Scientist: The target is the zinc finger DksA/TraR C4-type domain-containing protein from the Terrabacteria group.

Its sequence is: MEATKISELRRALEQRQTEIQAEVDRMGDEIRSIGQDQGDEKGSLGNHFAEDGTNVTEAERLSTIGDDLREVLAQIEGAIGRLDDGTYGACQRCGKPINPERLEAFPYVAYDIDCQTILERENALRAGR

The starting nanobody, numbered sequentially along its chain, is: QVQLQESGGGLVQAGGSLRLSCAASEHLWSFLIMGWFRQAPGKEREFVAAIITIGDRTYYADSVKGRFTISRDNAKRTQYLQMSSLKPEDTAVYYCAAGLRVDYVGKPEEYKYWGQGTQVTVSS

Colleague: All structures and outcomes here are computed predictions, untested by experiment.

Scientist: Would I regret ordering the binder with R57E and K112Y?

Colleague: Probably; predicted binding gets far worse. The binder's R57, in CDR2, forms a salt bridge with target E104, and its K112, in CDR3, forms one with target D68. The variant has no reliable pose. Removing positive charges that face acidic residues is a plausible cause, though neither substitution can be singled out.

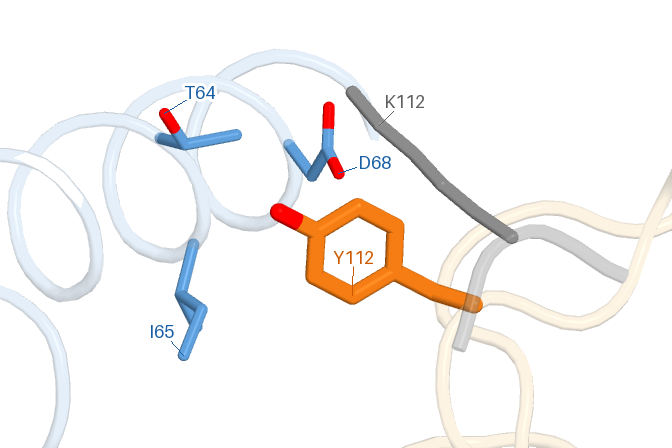
K112Y near target T64, I65 and D68, with the old side chain gray, the new one orange and target residues blue. Throughout, dashed lines are the polar contacts of just the one model drawn; a bond that most other predictions lack is treated as absent in the text.

Scientist: What is the net effect of putting V102P into the starting design's CDR3?

Colleague: Essentially none is predicted. Valine only grazes target F106 and Y108, while proline rests against both. However, binder Q1 loses its hydrogen bond to target R61, and binder L100 loses contact with target E71, so the changes may cancel. The starting design remains the current lead.

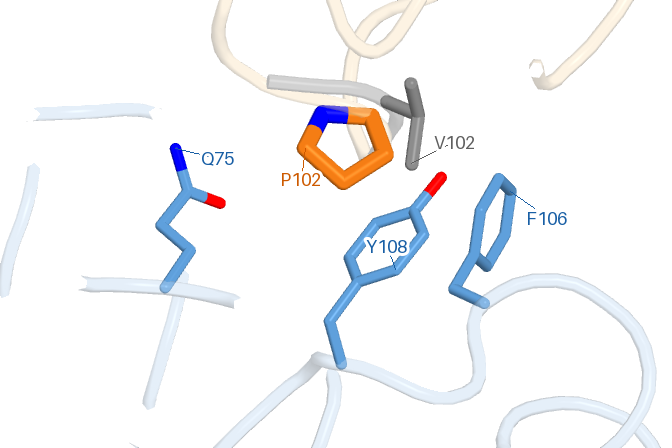
V102P beside target Q75, F106 and Y108.

Scientist: Which way does binding move with I54E and Y113K?

Colleague: Sharply downward, in the prediction. Binder I54, in CDR2, nestles against target A12, L13, R16 and I76. Binder Y113, in CDR3, lies against target I65 and D68 and hydrogen-bonds to the latter. The variant cannot be placed with confidence. Charged side chains may suit these partly nonpolar sites poorly, but their effects are entangled.

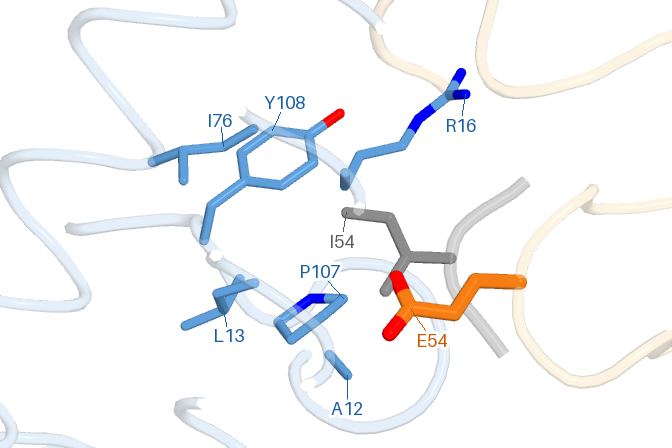
I54E among target A12, L13, R16 and I76.

Scientist: Does the nanobody bind better with Y113S alone?

Colleague: No, it is predicted to bind worse, and its pose is uncertain. Serine keeps a hydroxyl, but is probably too short to reproduce either the tyrosine's hydrogen bond to target D68 or the ring's contact with target I65.

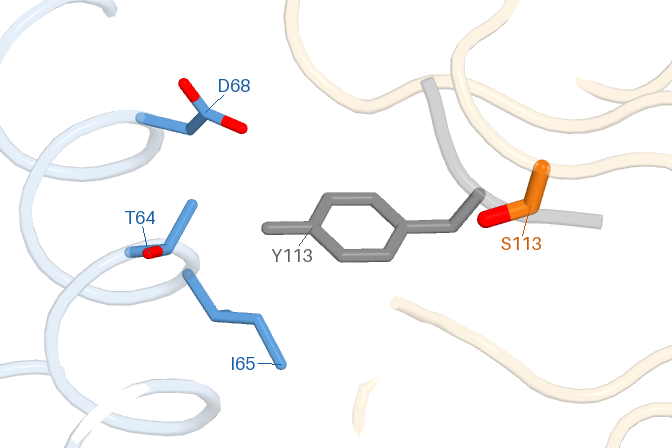
Y113S beside target T64, I65 and D68.

Scientist: Does the E26Y variant, in CDR1, retain less affinity than the current lead?

Colleague: Yes, its predicted affinity is far lower. Binder E26 touches target E23, placing like charges together, so removing the charge might look helpful. Yet with tyrosine no dependable pose emerges. The contacts don't explain this loss.

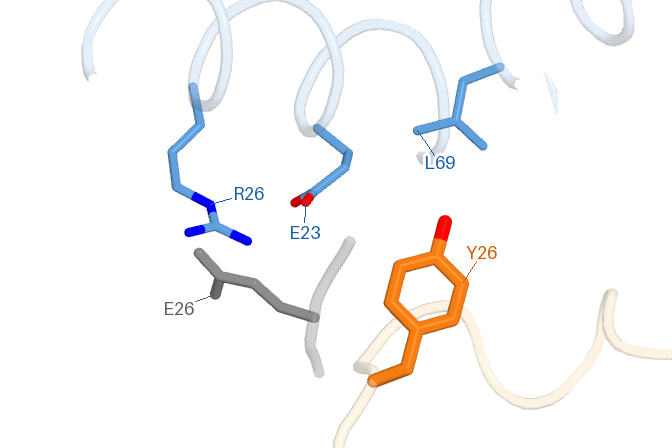
E26Y near target E23, R26 and L69.

Scientist: Would ordering S30W with D103F give me a better binder?

Colleague: No, a worse one is expected. Binder S30, in CDR1, touches target E23 and makes a backbone hydrogen bond to target R16. Binder D103, in CDR3, forms a salt bridge with target R102 and touches Q116, though it also lies near the target's acidic E120. The variant's placement is unresolved, so either the added bulk or the missing salt bridge could be responsible.

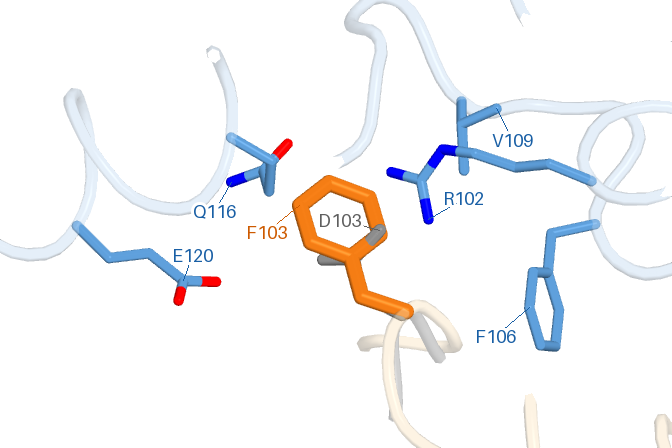
D103F near target R102, Q116 and E120, with the variant laid onto the earlier design's pose.

Scientist: Is S30L something I'd regret ordering?

Colleague: No, it greatly improves predicted binding and becomes the current lead. Leucine keeps the backbone hydrogen bond to target R16 and the contact with E23, and also reaches E19 and I20 on that helix. It probably helps by covering I20 and the nonpolar stems of the glutamates. Other contacts shift too: binder H27, for example, gains target I65 but loses its hydrogen bond to target E30.

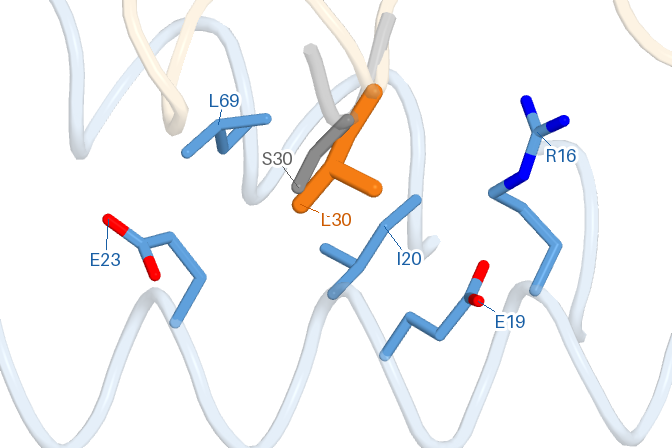
S30L beside target R16, E19, I20 and E23.

Scientist: What is the net effect of adding Y113D to that design?

Colleague: A large predicted loss, with no trustworthy pose. Aspartate removes the ring that lies against target I65 and D68, and would put a negative charge beside D68. Repulsion on top of lost packing is a reasonable explanation.

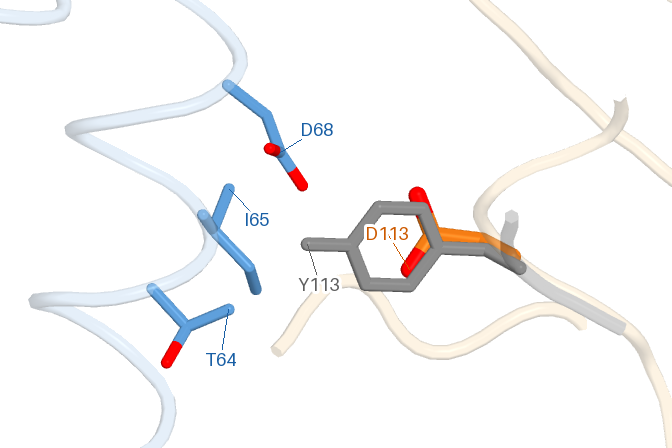
Y113D near target T64, I65 and D68, with the variant laid onto the earlier design's pose.

Scientist: In which direction does G55T, in CDR2, take binding?

Colleague: Upward: modelled binding improves. Glycine makes no consistent contact, whereas threonine settles against target P107. A small side chain seems to use surface that was previously left uncovered. The current lead now carries S30L and G55T.

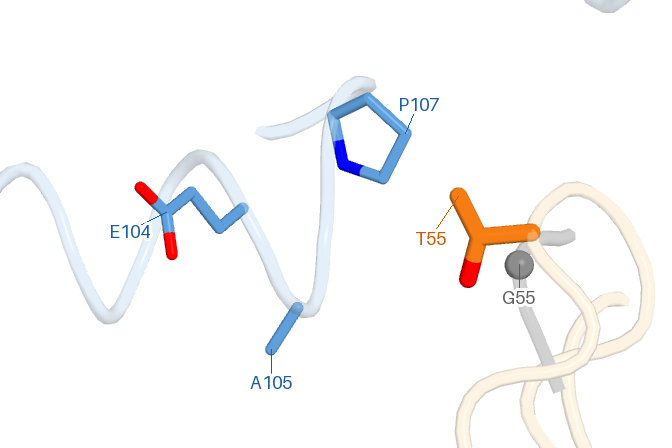
G55T beside target E104, A105 and P107.

Scientist: Does it bind better with I54Q?

Colleague: No, the prediction is worse. Isoleucine here touches target R16, I76 and Y108. Glutamine keeps R16 and Y108, adds target P107 and hydrogen-bonds to R16, but loses I76. The new polar bond apparently doesn't repay the lost hydrophobic contact.

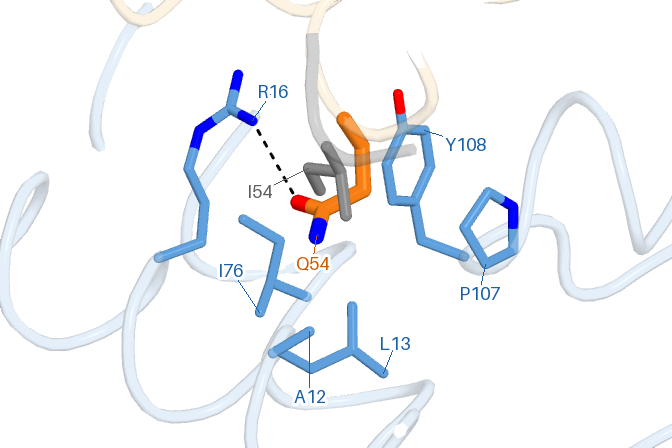
I54Q among target R16, I76, P107 and Y108.

Scientist: Does T53V, next door, leave less affinity than the current lead has?

Colleague: Yes, less is predicted. Binder T53 hydrogen-bonds to target R16 through both side chain and backbone. Valine has a similar shape but no hydroxyl, and merely leans on R16. A backbone bond to that arginine also passes from binder L30 to W29. The threonine's polar contacts appear to matter.

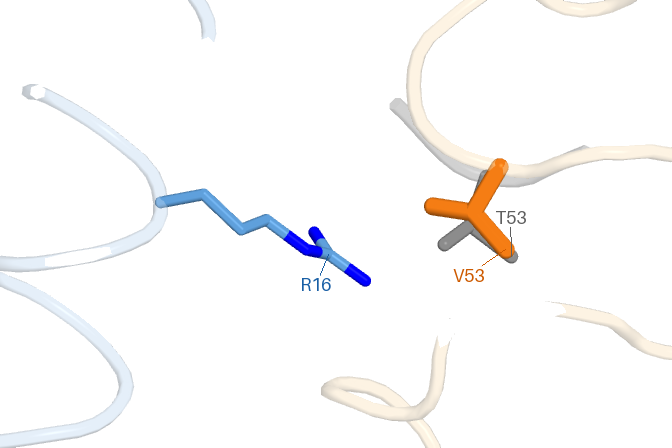
T53V beside target R16.

Scientist: Would I get a better binder by ordering I52T with Y59F?

Colleague: Yes, a better one is predicted, and both CDR2 substitutions join the current lead. Threonine keeps the isoleucine's contact with target F106. Binder Y59 only brushes target A105 and F106, while phenylalanine sits against the F106 ring. Elsewhere, binder L100 loses target V72. Closer aromatic packing may help, but neither substitution is tested alone.

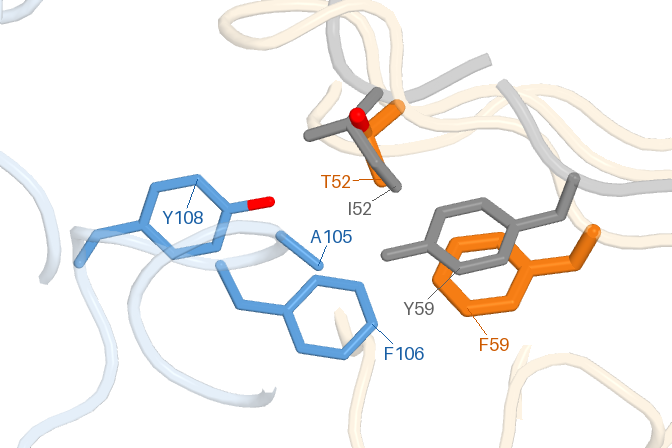
I52T and Y59F near target A105, F106 and Y108.

Scientist: Would I regret ordering I54Y together with L100N?

Colleague: Not really; computed binding is about the same, and the current lead stays. Tyrosine gives up target I76 but keeps R16 and Y108, reaches A12, L13 and P107, and hydrogen-bonds to the backbone of A12 and L13. In CDR3, binder L100 touches target D68 and E71 and makes a backbone hydrogen bond to Q75; asparagine touches only target V72. A gain at one site may offset a loss at the other.

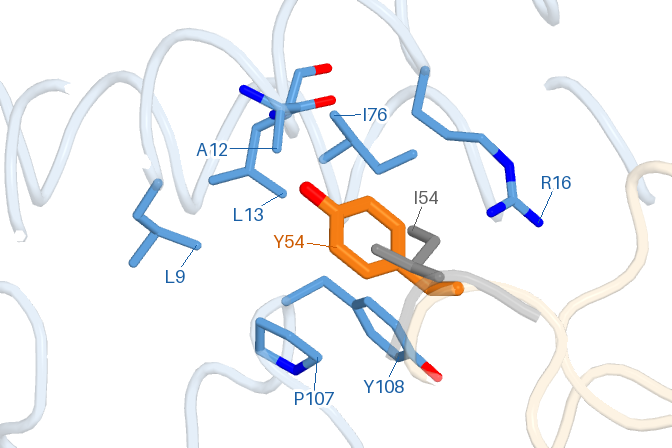
I54Y among target A12, L13, R16, I76, P107 and Y108.

Scientist: What does L30P do to the current lead, on balance?

Colleague: It brings a net loss in predicted binding. Proline makes a backbone hydrogen bond to target R16 but lacks leucine's contacts with target E19, I20 and E23. Binder F31 picks up target R16 and E19, while binder Q3 and E26 lose their contacts. This supports the idea that leucine's reach along the helix is valuable.

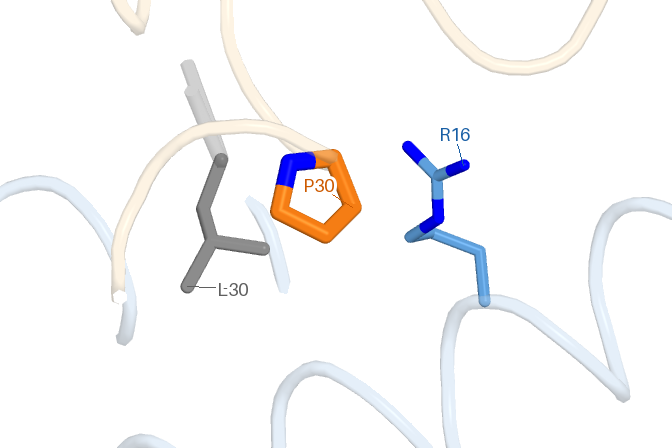
L30P near target R16, with the old binder laid onto the new pose.

Scientist: Which way does binding go with L32I, in CDR1?

Colleague: Downward, according to the prediction. Both side chains touch target V72 and Y108, but binder V102 loses its contact with Y108. Branching closer to the backbone may disturb neighbouring packing, although such similar contacts explain little.

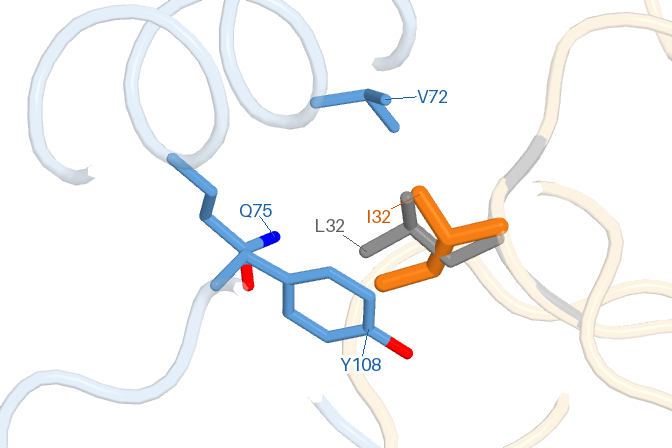
L32I beside target V72, Q75 and Y108.

Scientist: Does the nanobody bind better with L32I and L100N combined?

Colleague: No, it is predicted to bind worse than the current lead. Isoleucine keeps target V72 and Y108 and adds F106. Asparagine touches target D68 and hydrogen-bonds to its backbone, but gives up target E71 and Q75. Binder F59, V102 and D103 also lose packing against target F106, Y108 and Q116, respectively. L32I is already unfavorable alone, and L100N doesn't rescue it.

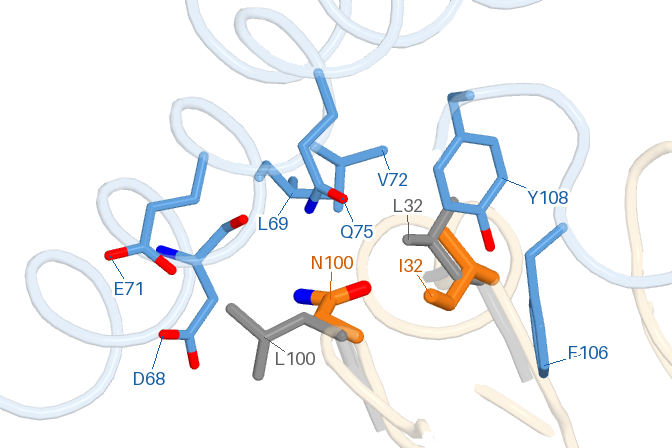
L100N and L32I near target D68, E71, V72, Q75, F106 and Y108.

Scientist: Which design is best overall?

Colleague: The one carrying S30L, I52T, G55T and Y59F. It is predicted to bind far better than the start, with a confidently modelled interface in which binder T55 also hydrogen-bonds to the backbone of target A105.

Its sequence is: QVQLQESGGGLVQAGGSLRLSCAASEHLWLFLIMGWFRQAPGKEREFVAAITTITDRTFYADSVKGRFTISRDNAKRTQYLQMSSLKPEDTAVYYCAAGLRVDYVGKPEEYKYWGQGTQVTVSS

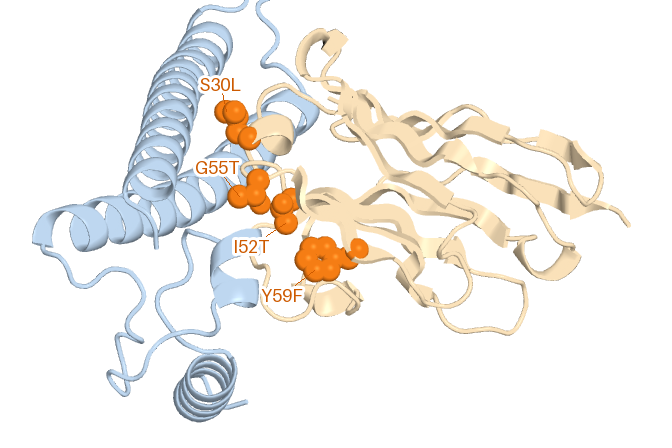
The whole final complex, with the target pale blue, the binder pale orange and side chains that differ from the start as orange spheres.

Scientist: So what does this target want from a binder?

Colleague: The predictions favor nonpolar packing supported by well-placed polar contacts. Along the target helix bearing R16, they favor leucine at binder position 30, a hydrogen-bonding threonine at 53 and a hydrophobic side chain at 54. At the target's F106 and P107, they favor threonine at binder position 55 and the pairing of T52 with F59. Against target V72 and Y108, binder position 32 prefers leucine to isoleucine, and target I65 and D68 suit the ring and hydroxyl of binder Y113.

They also lean toward keeping the salt bridges of binder R57, D103 and K112 and the contacts of binder L100, though these change only in paired substitutions. They argue against small or charged residues at binder position 113, proline at 30, valine at 53, glutamine at 54 and tyrosine at 26. An extra hydrogen bond or the removal of a like-charge pair does not by itself ensure better predicted binding.